Reading an Interface One Step at a Time: A Minibinder for L-2-amino-thiazoline-4-carboxylic acid hydrolase

The target is L-2-amino-thiazoline-4-carboxylic acid hydrolase from Oscillospiraceae, possibly a single domain of it.

Target sequence: MGGSKNFHNGAGGTYDCIAIMSYYAVCRDVVSFRKIEEIEENLILPAFRRLRFVDINKPFWRKLMYRAFQNAEKQCAKWHDYEMHVAPYDKDKPIYYEFTACPAAEFAIKHGLTDIMPALCNVDFASMELLNARLVRKTTCSNGCKCDYSICGDRDDYLKEQPEYVDKAGFRRNT

Starting binder, 74 residues: MKKKKKKLFRKLVKKVVELFAALFGFDDDDYDENAEIIVDQILSVLDDDDDFDLEEVEEGFKEGYKELSEILLE

Computed backbone of the complex, before any changes:
């Protein structure tokens, strides 16, 4: 789960993840992984479904997305919850940013809840698809050293070398 | 600098931002002020670079206005 794409979603996203993980912790005997996925999807995706007019294949929308991530980086520095780093914009490369610290992953590790983290992180792939984009992500803070996000339009040739798979733990990933 | 219709284009962008905010629960007390900030940020992207196809950008926001308005009508 990444930070907010605009100023008003960042802190809310962290609290929602913690709430979902707390629910899972209490109810894990009777609640399925798929049910947790549905809860997260129902929180995140409705807004993205109404943003299909955003097309990251087009230069303006891609630059706007970069600027949204740049602003998110400033907010993360201010609030000290995520450690977010956005690479300089290059119109000929995917937008790149990473989280080197993620409060949701820290909470999951501390409380023995990492088995549910794929349900919270995988939604990022679907949200990008709704913007006519694709996410390339190899790890997260819960299954590696960082969350590494590369985002391009869904028709970009970059994607030809970025096969997806689902790992043993359930994370949707690129190689 | 983008000259004519810039005032009308700003209004279109603002309508899209306000509809999205209203539909998805961004209706706190300072939502109008936040919408102006978001609109300014969006328009500043147009000022960063001369390479954007302005008709393409406007069509995108018109599509957004249509999409979001239809949700309000159910």
């Amino acid at each position: 789960m990444g930070g907010s794409k605009n100023f008003h979603n960042g802190a809310g996203g962290t609290y929602d993840c913690i709430a979902i993980m707390s629910y899972y912790a209490v109810c894990r005997d009777v609640v399925s992984f798929r049910k947790i996925e549905e809860i997260e999807e129902n929180l995140i995706l409705p807004a993205f479904r109404r943003l299909r007019f955003v097309d990251i294949n087009k230069p303006f929308w891609r630059k706007l997305m970069y600027r949204a991530f740049q602003n998110a980086e400033k907010q993360c520095a201010k609030w000290h919850d995520y450690e977010m780093h956005v690479a300089p914009y290059d119109k000929d490369k995917p937008i790149y940013y990473e989280f080197t610290a993620c409060p949701a992953a820290e909470f999951a590790i501390k409380h023995g809840l990492t088995d549910i983290m794929p349900a919270l992180c995988n939604v990022d792939f679907a949200s990008m698809e709704l913007l006519n984009a694709r996410l390339v992500r190899k790890t997260t803070c819960s299954n590696g050293c960082k969350c590494d996000y590369s985002i391009c339009g869904d028709r970009d040739d970059y994607l030809k070398e970025q096969p997806e798979y689902v790992d043993k733990a359930g994370f949707r990933r690129n190689t | 600098m983008k000259k004519k219709k810039k005032k009308l284009f700003r209004k279109l962008v603002k309508k899209v931002v306000e509809l999205f905010a209203a539909l998805f629960g961004f209706d706190d007390d300072d939502y109008d002020e936040n919408a102006e900030i978001i609109v300014d940020q969006i328009l500043s992207v147009l000022d960063d670079d001369d390479d954007f196809d302005l008709e393409e950008v406007e069509e995108g926001f018109k599509e957004g206005y249509k999409e979001l308005s239809e949700i309000l009508l159910e």

Every structure and every change in binding described here was computed by a model judging predicted interfaces; nothing was measured.

1. Does combining N34Y, F61W and G64W weaken the predicted interaction between the binder and the target? In the starting design, our first reference, N34 on helix 2 has no steady target contact. On helix 3, F61 lies against the target's F60 and W61, while G64 only grazes F53. Yes, the model expects a much weaker interaction, and the reference stays as it was. It finds no placement of the variant it trusts, so there are no new contacts to read. One plausible reason is bulk: two tryptophans and a tyrosine need room that a fitted surface may not have. The step can't say which mutation matters most.

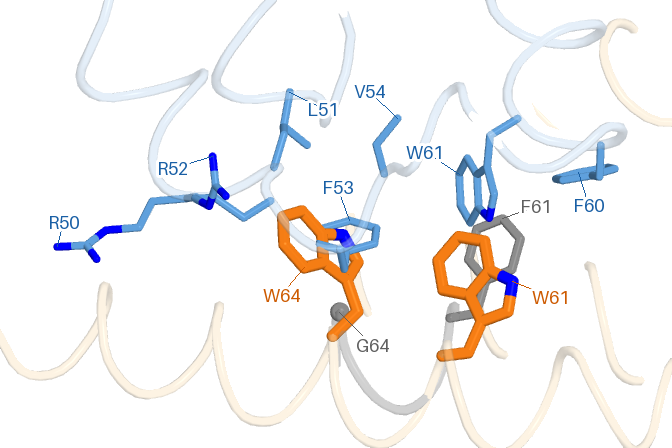
F61W and G64W laid onto the earlier design's pose, with the old side chains gray, the new ones orange and target residues including R50, F53, F60 and W61 blue. These views use one predicted model apiece and draw its polar contacts as dashes; the description keeps to bonds found in a majority of the models.

2. Could you kindly advise me whether F24W, I42L and E56V together weaken or strengthen this binder's predicted grip on the target? F24, on helix 1, rests on the target's P46, A47 and R50. I42, on helix 2, meets L64, and E56, on helix 3, sits against K58. They weaken it, by a wide margin in the prediction, so the reference is kept. Again the model can't settle on a binding arrangement, which leaves the new side chains' contacts unknown. Tryptophan's extra size at position 24 may be hard to accommodate, but the other two mutations could share the blame.

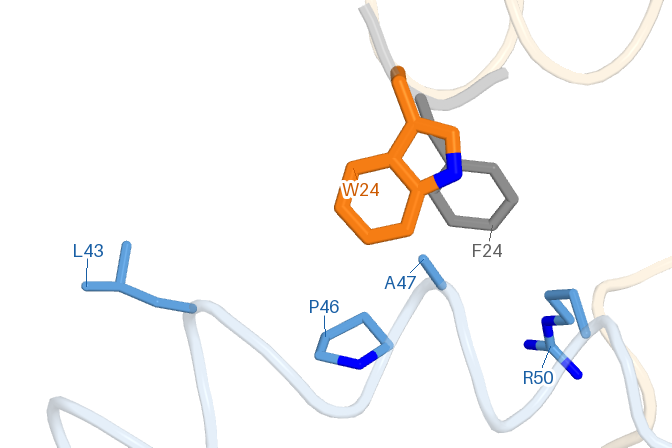
F24W laid onto the earlier design's pose, beside target residues L43, P46, A47 and R50.

3. Classify the variant carrying F61Y, E63A and L68H as affinity-enhancing, affinity-reducing or neutral toward the target, as predicted. All three positions are on helix 3. F61 covers the target's F60 and W61, E63 leans on F53, and L68 comes only marginally close to R50. Affinity-reducing, and strongly so in the model; the reference doesn't change. No reliable complex emerges, so the new contacts can't be described. F61Y may contribute by bringing a polar hydroxyl to a contact made of aromatic rings, though this step doesn't isolate it.

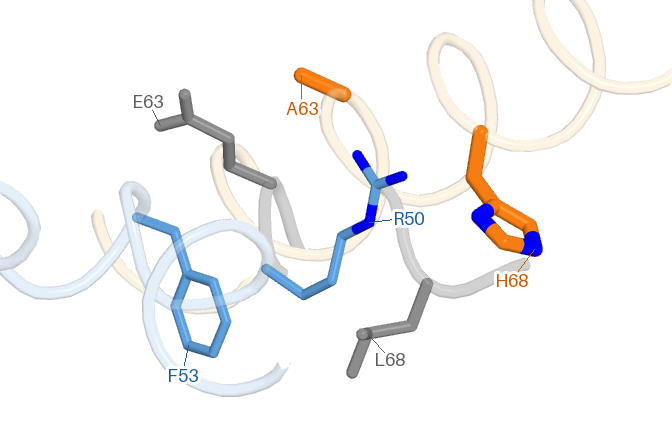
E63A and L68H laid onto the earlier design's pose, near the target's R50 and F53.

4. Had the design taken on L46F, L68Y and I71L, would the binder be predicted to hold the target more firmly? L46, on helix 2, touches the target's F60. On helix 3, L68 has a marginal contact with R50, and I71 sits against that same arginine. No, far less firmly by the model's reckoning, and the reference stands. The prediction offers no dependable pose to compare. Tyrosine is larger and more polar than the leucine it replaces at 68, which may disturb the fit near R50, but three simultaneous changes leave that unproven.

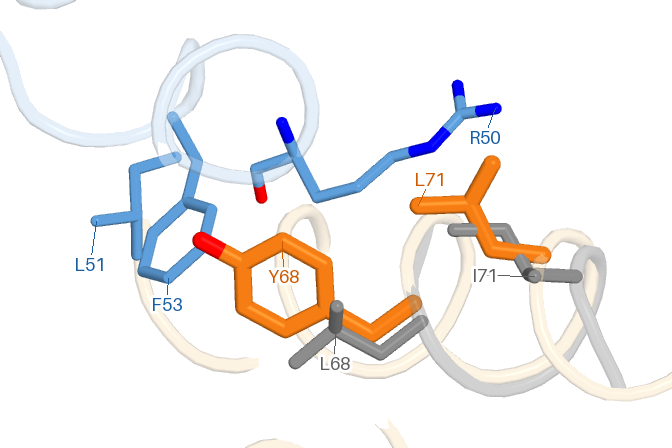
L68Y and I71L laid onto the earlier design's pose, with target residues R50, L51 and F53.

5. I only have budget for variants predicted to improve binding. Does the combination of F24E, I38L and L68F qualify? F24 rests on the target's P46, A47 and R50; I38, on helix 2, has no steady target contact; L68 has its slight contact with R50. It doesn't; predicted binding drops sharply, and the reference is retained. The model reaches no trustworthy placement. Opposite charges attract, so a glutamate near R50 might have looked promising. The contacts don't explain why the combination fails, or which mutation is responsible.

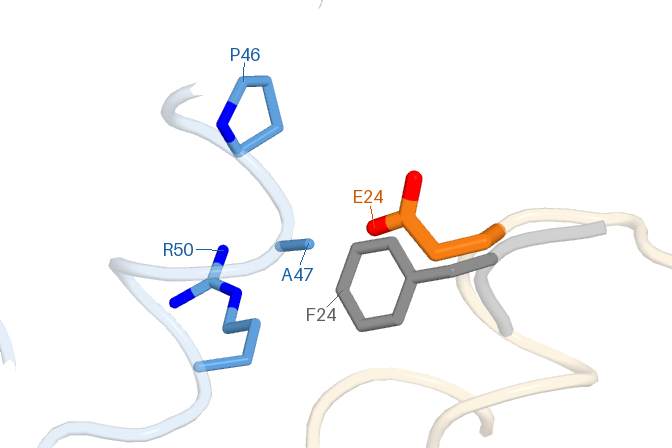
F24E laid onto the earlier design's pose, facing the target's P46, A47 and R50.

6. True or false: K14R, Q41M and E67F together make the binder a weaker predicted binder of the target. K14, on helix 1, has no steady target contact. Q41, on helix 2, touches the target's F7, and E67, on helix 3, is only loosely near R49 and R50. False; it's predicted to become a stronger binder, and all three mutations carry forward into a new reference. M41 now meets R67, and F67 spreads over R50, R52 and F53. L23 gains contact with R50, and L68 gains R50 and F53, while F20 loses A47, F24 loses P46 and E63 loses F53. The aromatic F67 probably helps by covering more of the target, but the gain belongs to the set.

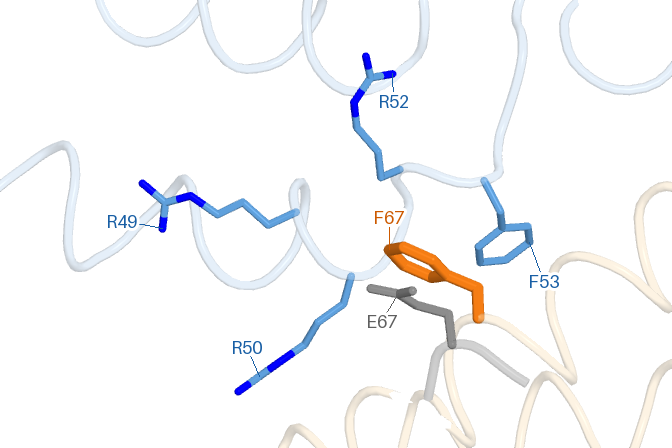
E67F beside target residues R49, R50, R52 and F53.

7. Does adding F24Q, S44D and F52Y weaken the predicted interaction? In the new reference, F24 touches the target's A47. S44, on helix 2, hydrogen-bonds to R67, and F52, in the loop before helix 3, covers P59, F60 and K63. No, the interaction is predicted to tighten, and these three mutations also join the reference. Q24 keeps A47 and adds a hydrogen bond to R50. Y52 holds the same three neighbors as before, whereas D44 is left with only a slight contact with R67. The new polar link from Q24 to R50 is a likely contributor, though the step doesn't separate it from the other two changes.

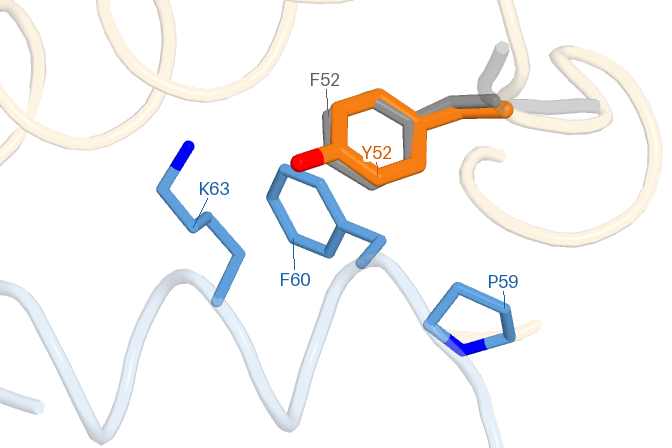
F52Y in the loop, with the target's P59, F60 and K63.

8. Could you kindly advise me whether V16W, G60I and L68D weaken or strengthen the predicted grip? V16, on helix 1, sits against the target's F53. G60, on helix 3, lightly meets F53 and W61, and L68 now rests on R50 and F53. They weaken it, severely according to the model, so the reference remains. The complex can't be placed with confidence, and the replacements' contacts stay unknown. A charged aspartate is a poor substitute for leucine beside the greasy ring of F53, which may be part of the story; the two bulkier side chains may matter as well.

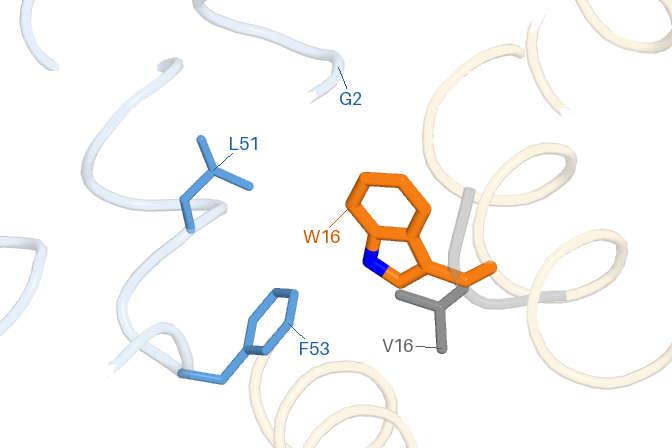
V16W laid onto the earlier design's pose, near the target's G2, L51 and F53.

9. Classify the variant with M41L, F67Q and L68V as affinity-enhancing, affinity-reducing or neutral, in predicted terms. M41 touches the target's R67, F67 covers R50, R52 and F53, and L68 rests on R50 and F53. Affinity-reducing, with a large predicted loss, and the reference is unchanged. This time there is a pose to inspect. L41 reaches both L64 and R67. The Q67 side chain hydrogen-bonds to the backbone of R49 and R50 but no longer covers R52 or F53, and V68 keeps only a faint contact with R50. E63 picks up F53. The likely cost is lost greasy coverage at 67 and 68, which the new hydrogen bonds don't seem to repay.

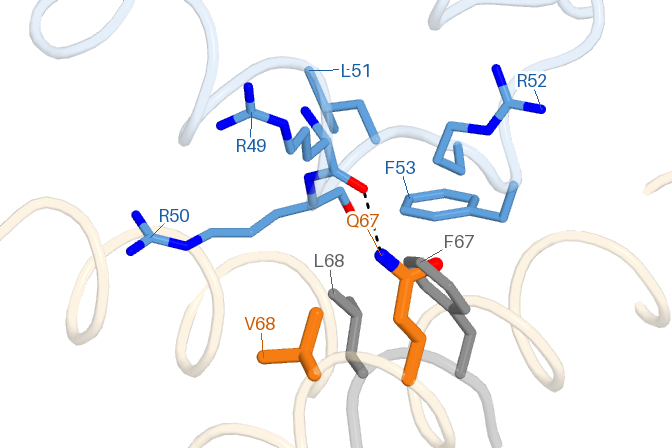
F67Q and L68V beside target residues R49, R50, L51, R52 and F53.

10. Had the design carried L23I, L46M and G60T, would the binder be expected to hold on more firmly? L23, on helix 1, touches the target's R50 and hydrogen-bonds to it through its own backbone. L46 meets F60, and G60 lightly approaches F53 and W61. No, about as firmly as before in the prediction, so the reference stays. I23 keeps its contact with R50 without the backbone hydrogen bond, M46 still covers F60, and T60 settles on W61. Elsewhere, M41 gains L64 and E56 forms a salt bridge with K58, while V16 loses F53. The gains and losses may roughly cancel.

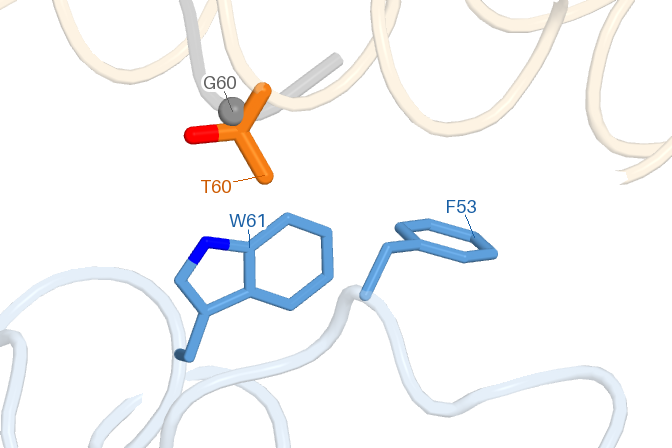
G60T near the target's F53 and W61.

11. I only have budget for variants predicted to improve binding. Do V16K, M41Q and D48L qualify as a set? V16 rests on the target's F53, M41 touches R67, and D48, on helix 2, forms salt bridges with K63 and R67. They don't; predicted binding falls steeply, and the reference is kept. The model can't commit to a pose. D48L removes a negative charge that faces two positive target residues, a probable source of trouble, while V16K places a charge where a greasy residue met an aromatic ring. Their shares can't be separated.

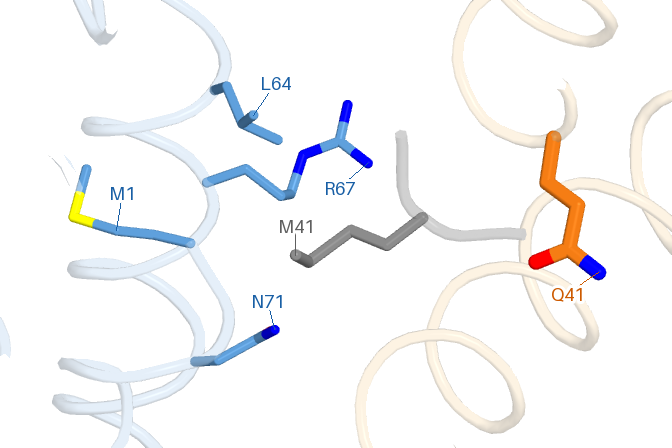
M41Q laid onto the earlier design's pose, with target residues M1, L64, R67 and N71.

12. True or false: I38L, Y52D and F67M make the binder a weaker predicted binder. I38 is only slightly in touch with the target's K5. Y52 covers P59, F60 and K63, and F67 covers R50, R52 and F53. True, it's predicted to become weaker, by a clear but not drastic amount, so the reference holds. L38 has no steady contact, and M67 keeps all three of F67's neighbors. D52 retains F60 and forms a salt bridge with K63, but D48 loses its own bridge to that lysine. M41 gains L64 and I42 gains F60. The new acid may simply take K63 from the old one while giving up aromatic surface.

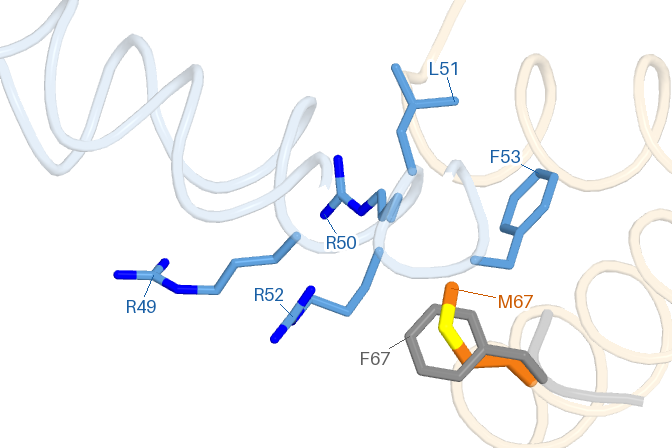
F67M beside the target's R49, R50, L51, R52 and F53.

13. Does the trio M41N, L46F and G60D weaken the predicted interaction? M41 touches the target's R67, L46 meets F60, and G60 has slight contacts with F53 and W61. No, the interaction is essentially unaffected in the model, and the reference isn't replaced. N41 is left with a faint contact with N71, and F46 stays on F60. D60 forms a salt bridge with K58 and both touches and hydrogen-bonds to W61, while E56 loses its contact with K58. One acid may be standing in for another at that lysine, which would fit the flat result.

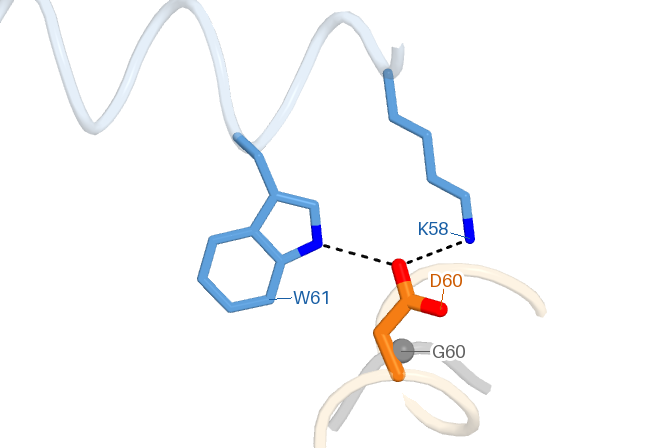
G60D near the target's K58 and W61.

14. Could you kindly advise me whether G60A, F67Y and L68A weaken or strengthen the predicted grip? G60 is lightly in touch with the target's F53 and W61, F67 covers R50, R52 and F53, and L68 rests on R50 and F53. They weaken it, with a large predicted drop, and the reference survives. The whole pose shifts. A60 meets W61, Y67 keeps only R50, and A68 has no steady contact. V16 loses F53, L23 loses its backbone hydrogen bond to R50, and Q24 loses A47, while F20 gains F53 and M41 gains L64 and A68. Alanine is probably too short to do leucine's job at 68, though F67Y changes the same patch.

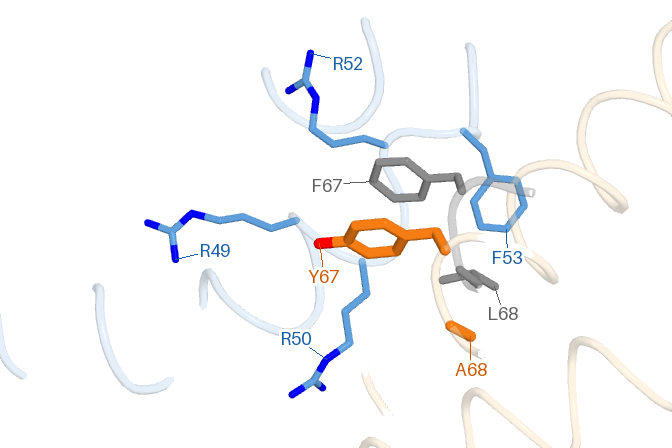
F67Y and L68A beside target residues R49, R50, R52 and F53.

15. Classify the variant with I38L, D48E and Y52V as affinity-enhancing, affinity-reducing or neutral, as predicted. I38 has its slight contact with the target's K5, D48 bridges K63 and R67, and Y52 covers P59, F60 and K63. Affinity-reducing, by a large predicted margin; the reference stays in place. L38 has no steady contact, E48 bridges only R67, and V52 touches only F60. M41 gains L64 and I42 gains F60. Valine lacks the broad aromatic ring that spanned P59 and K63, which probably hurts, but the step doesn't isolate it.

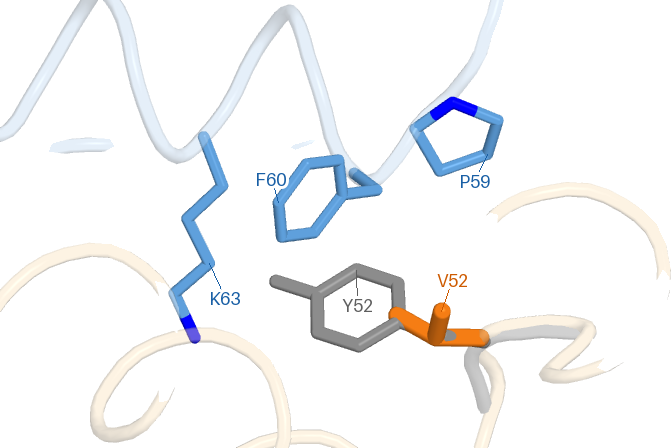
Y52V with the target's P59, F60 and K63.

16. Had the design adopted F20T, L23E and G60L, would the binder be predicted to grip more firmly? F20, on helix 1, rests on the target's R50 and L51. L23 touches R50 and hydrogen-bonds to it through its backbone, and G60 lightly meets F53 and W61. No, much less firmly in the prediction, so the reference remains. The pose moves again. T20 makes only faint contacts with R50, L51 and F53; E23 still touches R50 but without the backbone hydrogen bond; L60 covers F60 and W61. Q24 loses both A47 and R50, and E56 loses K58. Threonine offers less greasy surface than phenylalanine, a likely but unisolated part of the loss.

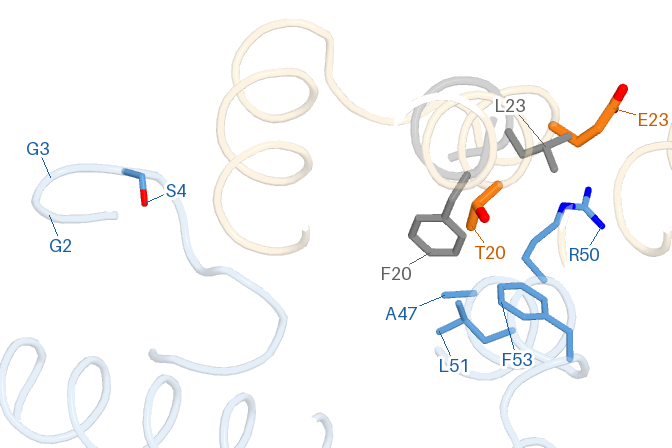
F20T and L23E near target residues including A47, R50, L51 and F53.

17. I only have budget for variants predicted to improve binding. Does the set Y31V, I42A and D48E qualify? Y31, on helix 2, has no steady target contact, I42 touches the target's L64, and D48 bridges K63 and R67. It qualifies; predicted binding goes up, and all three mutations enter the reference. V31 still makes no steady contact, A42 only brushes F60 and L64, and E48 keeps both salt bridges. I38 gains F7 and M41 gains A68, while V45 loses R67. Glutamate preserves the negative charge, which fits the retained bridges, but the contacts don't show which mutation brings the gain.

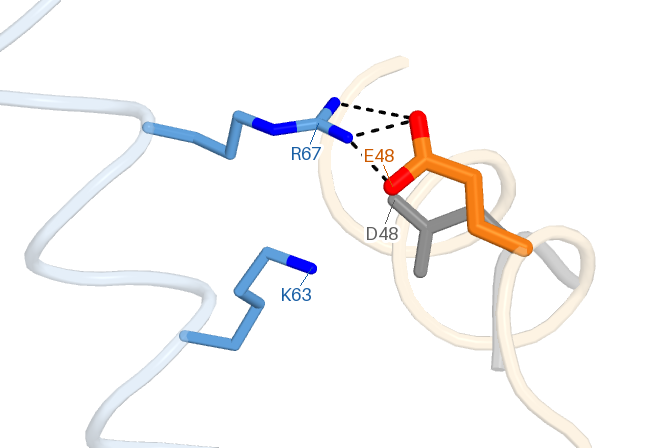
D48E facing the target's K63 and R67.

The last reference is the best design overall, and the model ranks it far above the start. It carries K14R, F24Q, Y31V, Q41M, I42A, S44D, D48E, F52Y and E67F.

Final binder: MKKKKKKLFRKLVRKVVELFAALQGFDDDDVDENAEIIVDMALDVLDEDDDYDLEEVEEGFKEGYKFLSEILLE

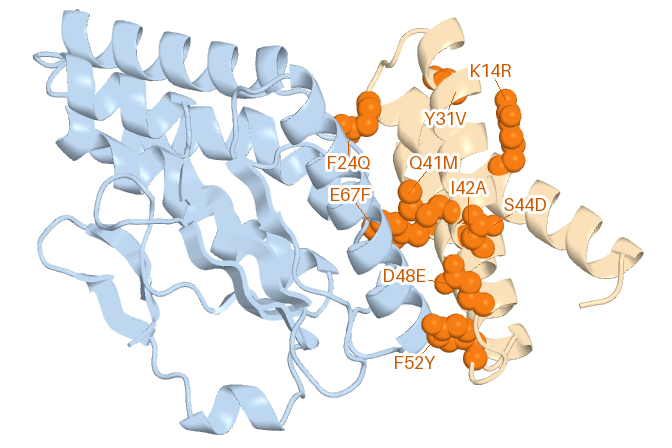
The whole final complex, with the target pale blue, the binder pale orange and the side chains that differ from the start shown as orange spheres.

What does this target want from a binder? The predictions favor greasy and aromatic side chains around the target's R50 and F53. F67 and L68 carry much of that contact, and every later replacement tried at either position came in a weaker set. V16 and F20 support the same area, and their replacements also appeared only in weaker sets. Position 24 seems to suit glutamine, which can reach both A47 and R50.

Around F60 and W61, the predictions favor keeping F61 and an aromatic residue at 52; tyrosine sits there in the best design, and aspartate and valine both came with losses. Position 46 is more forgiving: methionine and phenylalanine each appeared in a set with flat predicted binding. Position 60 accepted threonine and aspartate in flat sets, but isoleucine, alanine and leucine appeared only in much weaker ones.

Facing K63 and R67, position 48 wants a negative charge. Aspartate and glutamate can both bridge the two residues, while leucine came with a large loss. A second acid at 52 is no clear help, since it may compete for K63.

What to avoid, then, is trimming or adding polarity at 67 and 68, removing the acid at 48, and giving up the ring at 52. Because mutations always arrived in threes, these are leanings rather than proofs, and testing them one at a time would be the natural next check.